# Fitting a helical minibinder to cysteine dioxygenase

This site on a cysteine dioxygenase from Cyanophyceae poses a mixed chemical problem. Methionines and leucines form a greasy patch on the target's helices, while acidic side chains and loop backbone lie right beside it. A binder has to cover the hydrophobic surface without leaving those polar groups cut off from both water and partners.

Target sequence: MMKTDMVPAYLGRPARIQTLIRSLERRTVITPEIAKDCVQAANIQANDLQLWTDFEHPVANSYGRQLIYDGGHFEIMVMSWLPGDYSAIHDHGAAQWGAVQSFGEAEHAVFRLDQMQLSTVSVHPFSAGTINVVTHDLIHQMGNPSNRPFLSLHVYGSLGHHGPITGGARIFNLYEECTQYTDGGVFFGLPAHQITRQVNGLRGDRETTLRHHEQMLARVHRRLADGEDTILLLQTATMLQQDLADFKTVTSHV

Starting minibinder, 64 residues: MSELFRSLSFAARLFFRQLRRFLRRAGSDPEEKRRLIFAFYQLLKKVGMSRDDFMRIVAEIARR

This is the structural model for those sequences.
């Protein structure tokens, strides 16, 4: 009640979140490994994140995304992953460092871009409690292949004091054969009004393209189940199923 | 990318992407291209797209 004019901006947050904020704010230089150590030392638990859950996110937003704290040179966010929720394949725009802690059984994929061709480096489980680093050059995708919803904690920072820390993130959309830019969430099937720029000509190798198109079909099915306009989506599902079948029968003749 | 194309719904963007793929497969067959364009328009008409808007987008995707 008293002394509210003396309260730090973060004081209303859970104690472990306050610990994380303090450890990041006192540093002017942060690396991915320093960020990981700060997250680990704060000992965040899933129930510390409950105020920022968003499991009722619109289907268009492919996962829930809520800001916990804007520290100027870093942001702390919570993502909410329903079963089958996947981010787009993306990088992190202006962010120079980051750390991600999963509180569920996530899938984590890493990619490489060479010229205009995207390829898969790895696809691995990202187990509950573990913390992955995010470098400036990381191109990856996170998702929930399990039958249980879960949360993840994300910290991203930059070298300067700019607008959105992850602004100008690239989304690698193999179905539309383009790279799409956004200043917000890196949604699989990014809403049109959130595309700030688009560059055509993106290709993928066979493995990467097949996985992406299977995920796009799953996205179309989720929208159909949600009651979205079915005329175009049903036809798109049919055509995409045919493309996937054709893709699988085209072997390495060449 | 045109403002009209950027205003498309998720469903419409994916649907036009398929039209572009089919037009590429049709190669140098103008009758097959015409049949494809007509068929795709009939579905987009049902969701309220005007013929003029449809043809503007087709011209854009055929160029690219």

All structures here are modelled, and every verdict on binding is a prediction drawn from them, with nothing measured. Each round makes one change to the working design, meaning the best variant so far. Changes are always to the binder, and the target residues discussed are all numbered 175 or higher.

## The early turns of helix 2

Round 1 tries L14P, which scores far below the working design. The binder's L14 lies against target Y175, E176, M216 and T236, and with proline there the complex cannot be modelled with confidence. Proline offers less side chain and lacks the backbone NH that a helix needs, so it probably harms both the packing and helix 2 itself.

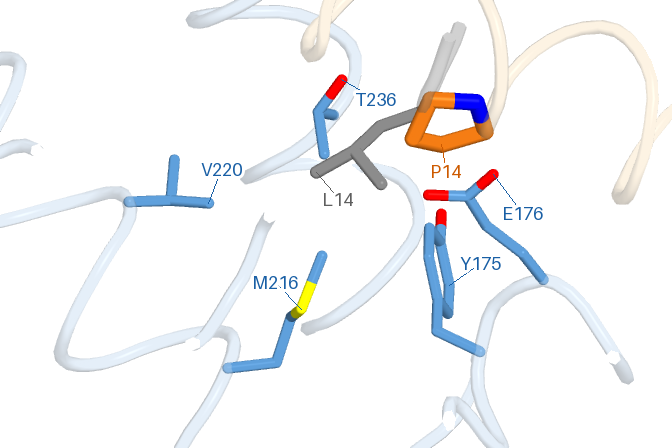
L14P near target Y175, E176, M216 and T236, with the old side chain in gray, the new one in orange and target residues in blue. These views use one predicted model apiece and draw its polar contacts as dashes; the description keeps to bonds found in a majority of the models.

In round 2, R13E also lands far below the working design. R13 forms a salt bridge with target E176 and a hydrogen bond to the backbone of L190. The glutamate variant has no reliable placement, plausibly because it sets one negative charge against another.

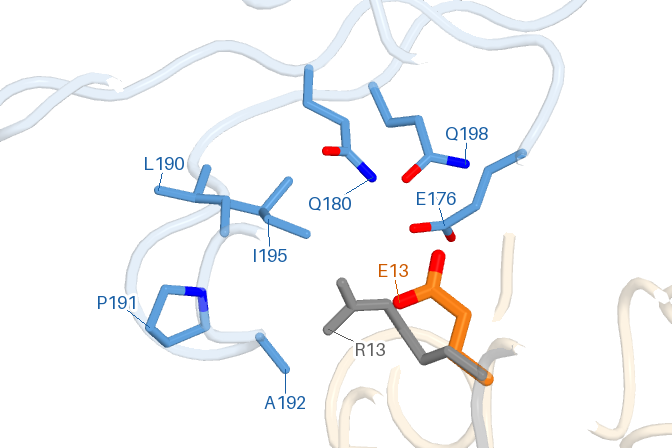
R13E laid onto the earlier design's pose, with target E176, Q180 and L190.

Round 3, F10M, scores far below the working design. The phenylalanine sits among target G189, M216, V220, R223 and L233, between a loop and the helices. Methionine keeps the hydrophobic character but yields no dependable complex, which suggests that a flexible chain cannot stand in for the flat ring.

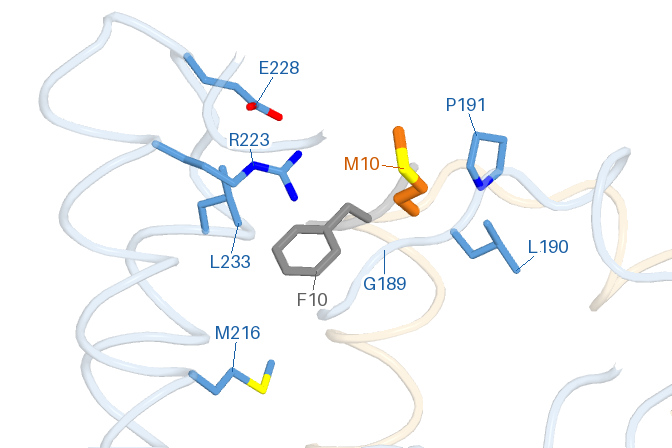
F10M among target G189, M216, R223 and L233.

With F10Y in round 4, the score again falls far below that of the working design. The ring survives, yet the binding mode becomes uncertain. The space around F10 may have no room for a hydroxyl, or no partner to repay its loss of water.

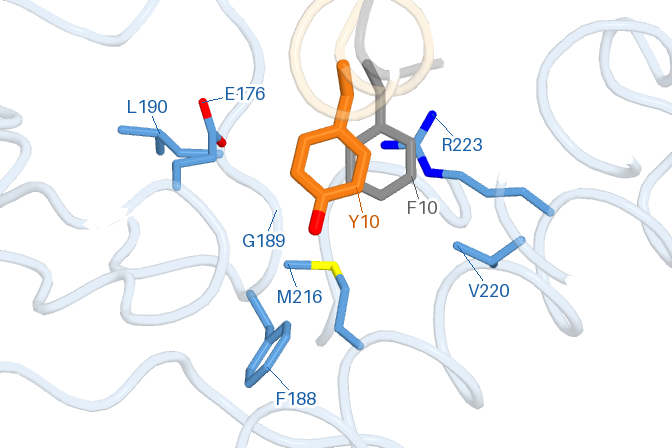
F10Y superimposed on the earlier pose, beside target G189, M216, V220 and R223.

## Along helix 2, end to end

Round 5 makes R25L and scores far below the working design. R25, at the far end of helix 2, only grazes target D243, but the leucine variant cannot be placed with confidence. So slight a contact does not explain the drop, though losing positive charge near an acid could contribute.

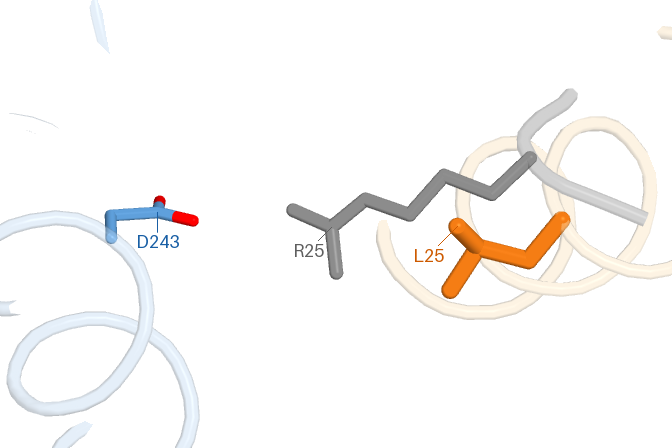
R25L and target D243.

R13K, in round 6, comes out far below the working design. Lysine keeps the charge that pairs with target E176, yet no convincing complex emerges. Arginine's longer reach and branched hydrogen-bonding tip are probably what let it engage E176 and the L190 backbone together.

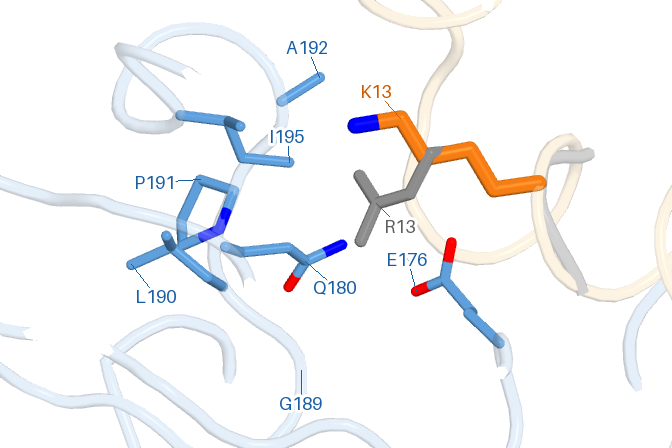
R13K overlaid on the earlier pose, near target E176, G189 and L190.

Round 7 tests F10G, which scores below the working design. Glycine removes the whole side chain that meets target M216, R223 and their neighbors, and the binder's position is left in doubt. The drop is smaller than with methionine or tyrosine. The contacts do not say why, though an empty space might cost less than an ill-fitting occupant.

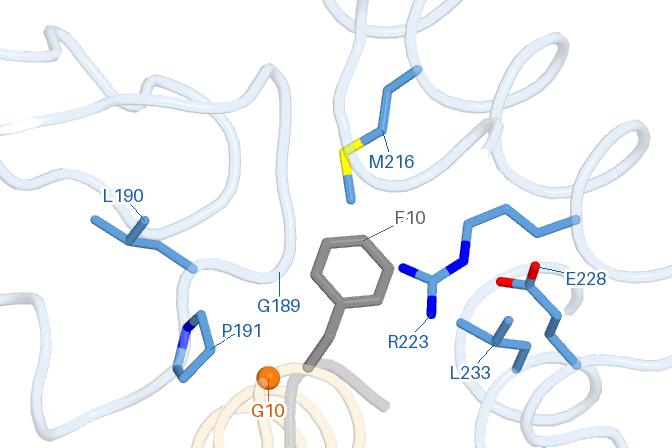
F10G with target G189, M216, R223 and L233.

In round 8, F10R scores far below the working design. The model gives no trustworthy arrangement for it. A likely reason is that a positive charge now enters the ring's largely nonpolar surroundings, close to the target's own R223.

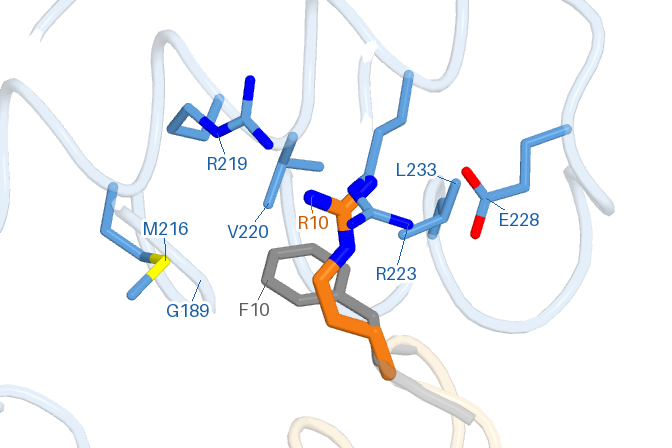
R10 from F10R, laid onto the earlier pose beside target M216, R219 and R223.

Round 9 brings R24W, and it falls far below the working design. R24 makes a salt bridge with target E177, whereas the tryptophan variant has no clear docking position. Loss of the ion pair and the added bulk are both plausible causes, and this change cannot separate them.

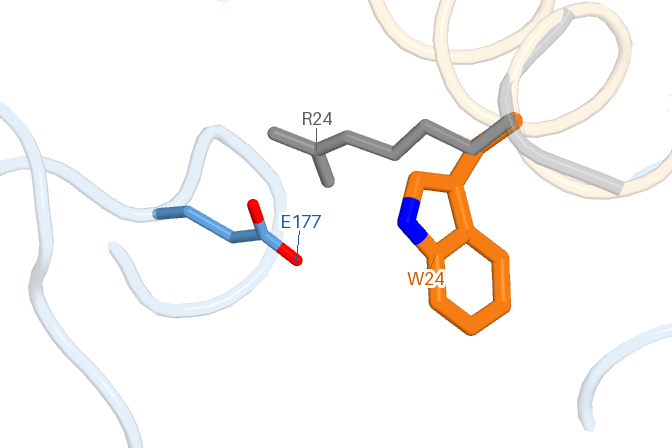
R24W superimposed on the earlier pose, with target E177.

For R13V in round 10, the score is far below the working design's. Valine is too short and nonpolar to replace the links to target E176 and L190, and the modelled complex is unreliable. Taken with glutamate and lysine, this suggests that position 13 depends on arginine's shape as well as its charge.

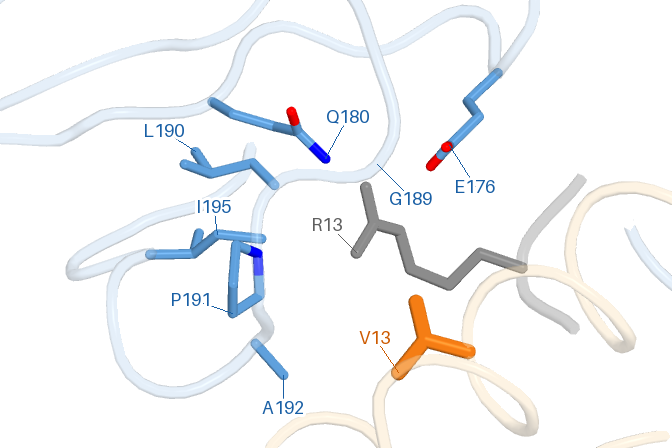
R13V near target E176, L190 and I195.

## The surface around target M239 and D243

Round 11 makes F22R, which scores above the working design. F22, on helix 2, simply rests against target M239. Arginine keeps that contact and adds a hydrogen bond to the M239 backbone and a salt bridge with D243. A hydrocarbon stem with a charged tip seems well suited to this border between greasy and acidic surface. F22R is carried forward.

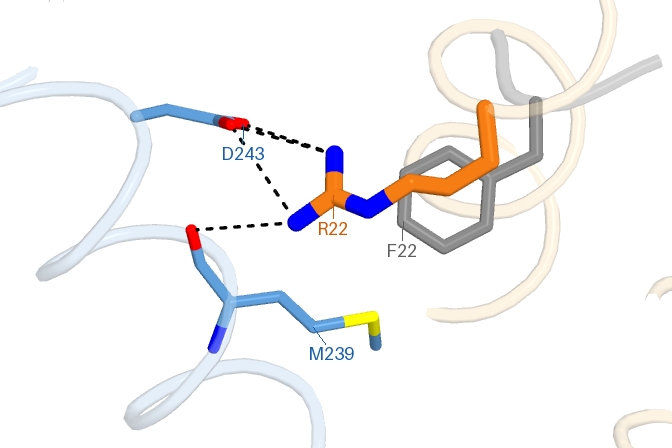
F22R beside target M239 and D243.

In round 12, R21K scores above the updated working design. R21 pairs with target D243 in the starting model, but with R22 present it leans on Y175 and hydrogen-bonds to H213. Lysine instead lies against D243 and forms a salt bridge with it. Regaining that ion pair may account for the improvement, and K21 joins R22 in the working design.

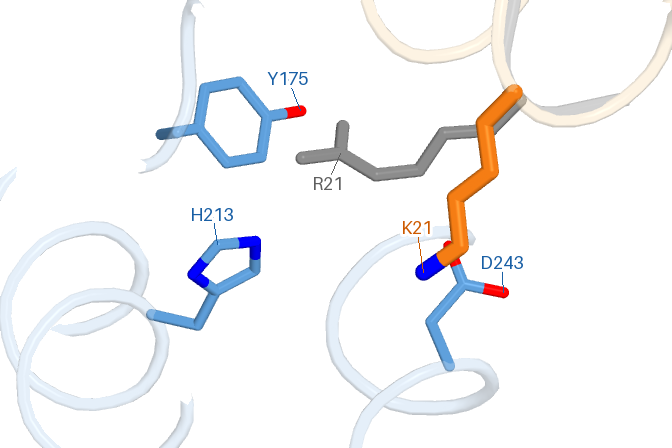
R21K with target Y175, H213 and D243.

Round 13, Q18V, scores far below the working design. Q18, in the middle of helix 2, hydrogen-bonds to target Y175 and D243 while touching M239. Valine keeps only the M239 contact. The binder also loses the hydrogen bond from its L14 backbone to Y175, the one from R17 to the Y175 backbone, and the packing of K21 against D243. Glutamine therefore appears to hold this stretch of helix in position for its neighbors.

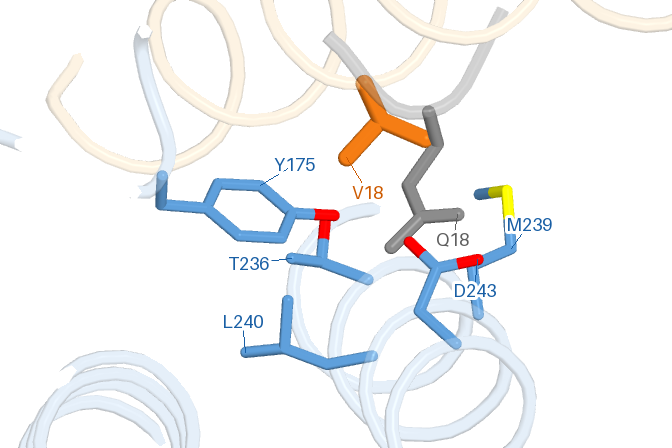
Q18V among target Y175, M239 and D243.

## The hydrophobic contacts of helices 2 and 3

With L44D, round 14 comes in far below the working design. L44, on the binder's helix 3, meets target L232, and the aspartate variant has no well-defined binding mode. Pressing a carboxylate against a leucine would strip away its water and offer nothing in return, which is the likely penalty.

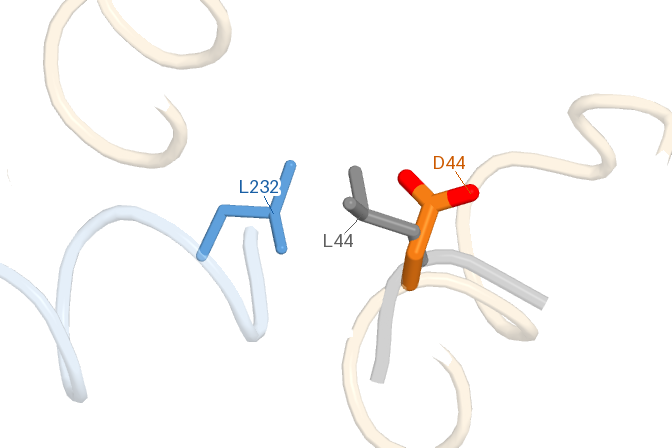
L44D overlaid on the earlier pose, next to target L232.

Round 15 tries L14N and scores far below the working design. At this stage L14 nestles against target Y175, M216 and T236, and its backbone hydrogen-bonds to Y175. Asparagine is roughly similar in shape but polar, and it gives no credible complex. Both it and proline are poorer helix formers than leucine, so packing and helix stability may each matter here.

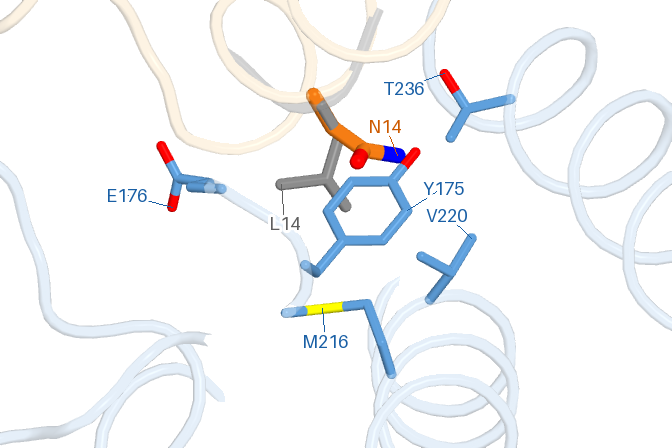
L14N laid onto the earlier pose, with target Y175, M216 and T236.

L43I, the change in round 16, scores above the working design. Either side chain at this helix 3 position touches target Q235. Elsewhere, binder A11 gains a contact with target D229, while R22 loses its salt bridge with D243. Isoleucine's different branching may shift how the helices sit, but this mixed exchange does not clearly explain the gain. I43 is kept alongside K21 and R22.

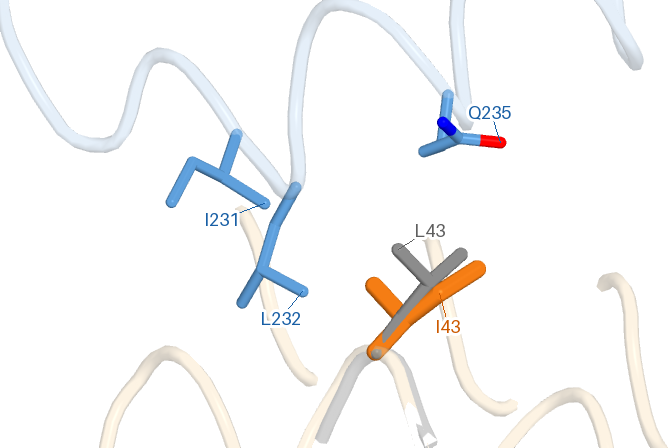
L43I near target I231, L232 and Q235.

## Where helix 2 meets the target's loops

In round 17, A11N scores far below the working design. The alanine's methyl group fits against target D229, L232 and L233, and asparagine retains only L233. Binder F10 also loses touch with L233, and binder R64 with target N200. The larger, polar side chain probably pushes a close-fitting part of the interface apart.

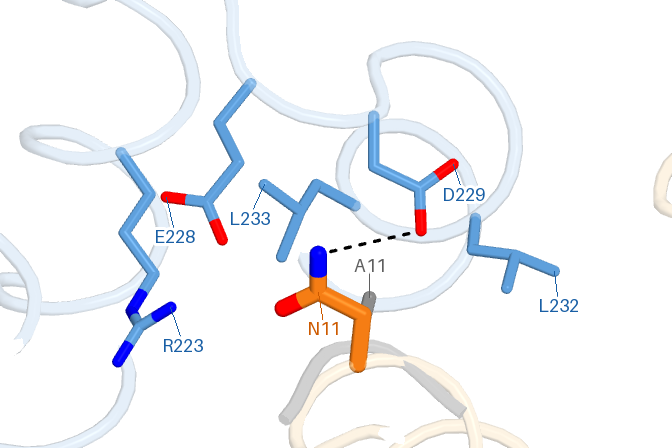
A11N with target D229, L232 and L233.

Round 18 makes R17I, which scores above the working design. R17 lies across target Y175 and E176 and hydrogen-bonds to the Y175 backbone, but its starting salt bridge with E177 is already absent. Isoleucine gives up the hydrogen bond and keeps the packing. Meanwhile binder R6 gains a hydrogen bond to the backbone of target I195, and R22 recovers its salt bridge with D243. A compact hydrophobe may cover this spot well enough while letting the rest of the binder settle. I17 is carried forward.

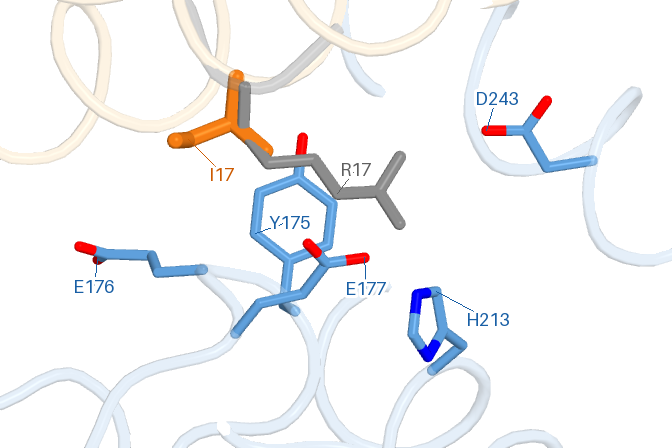
R17I beside target Y175, E176 and E177.

## The interface as a whole

The best design combines R17I, R21K, F22R and L43I. It scores far above the starting design, and its interface is predicted with confidence.

Final sequence: MSELFRSLSFAARLFFIQLRKRLRRAGSDPEEKRRLIFAFYQILKKVGMSRDDFMRIVAEIARR

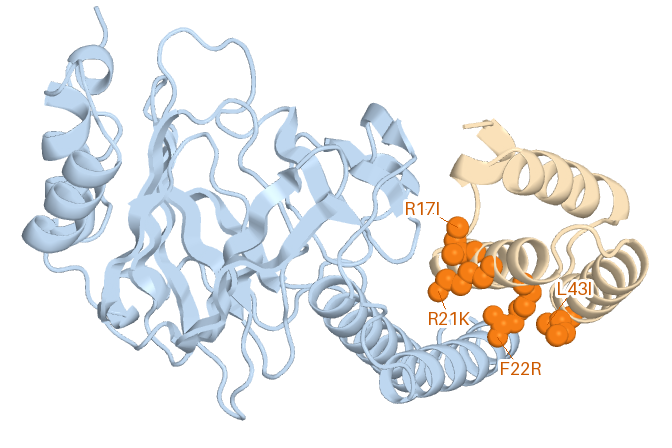
The whole final complex, with the target in pale blue, the binder in pale orange and the side chains that differ from the start as orange spheres.

The predictions favor a binder whose helix 2 carries a closely fitted nonpolar face. That means phenylalanine at 10 against target M216, R223 and L233, a small alanine at 11, and leucine at 14 against Y175, M216 and T236. Isoleucine at 17 extends the cover over Y175 and E176. Helix 3 supports this with isoleucine at 43 on target Q235 and leucine at 44 on L232.

Around that face, they favor specific polar partners: arginine at 13 for target E176 and the L190 backbone, glutamine at 18 for Y175 and D243, and arginine at 24 for E177. Arginines at 22 and 25 both pair with D243 in the final model. Lysine is preferred to arginine at 21, although its partner varies between models and ends up being target H213.

The predictions argue against proline or asparagine at 14, a larger polar residue at 11, an acid at 13 or 44, and hydrophobic replacements at 13, 18, 24 or 25. Even the conservative changes F10Y and R13K score far below the design they are made from, so at those positions the exact shape of the side chain appears to matter as much as its chemical class.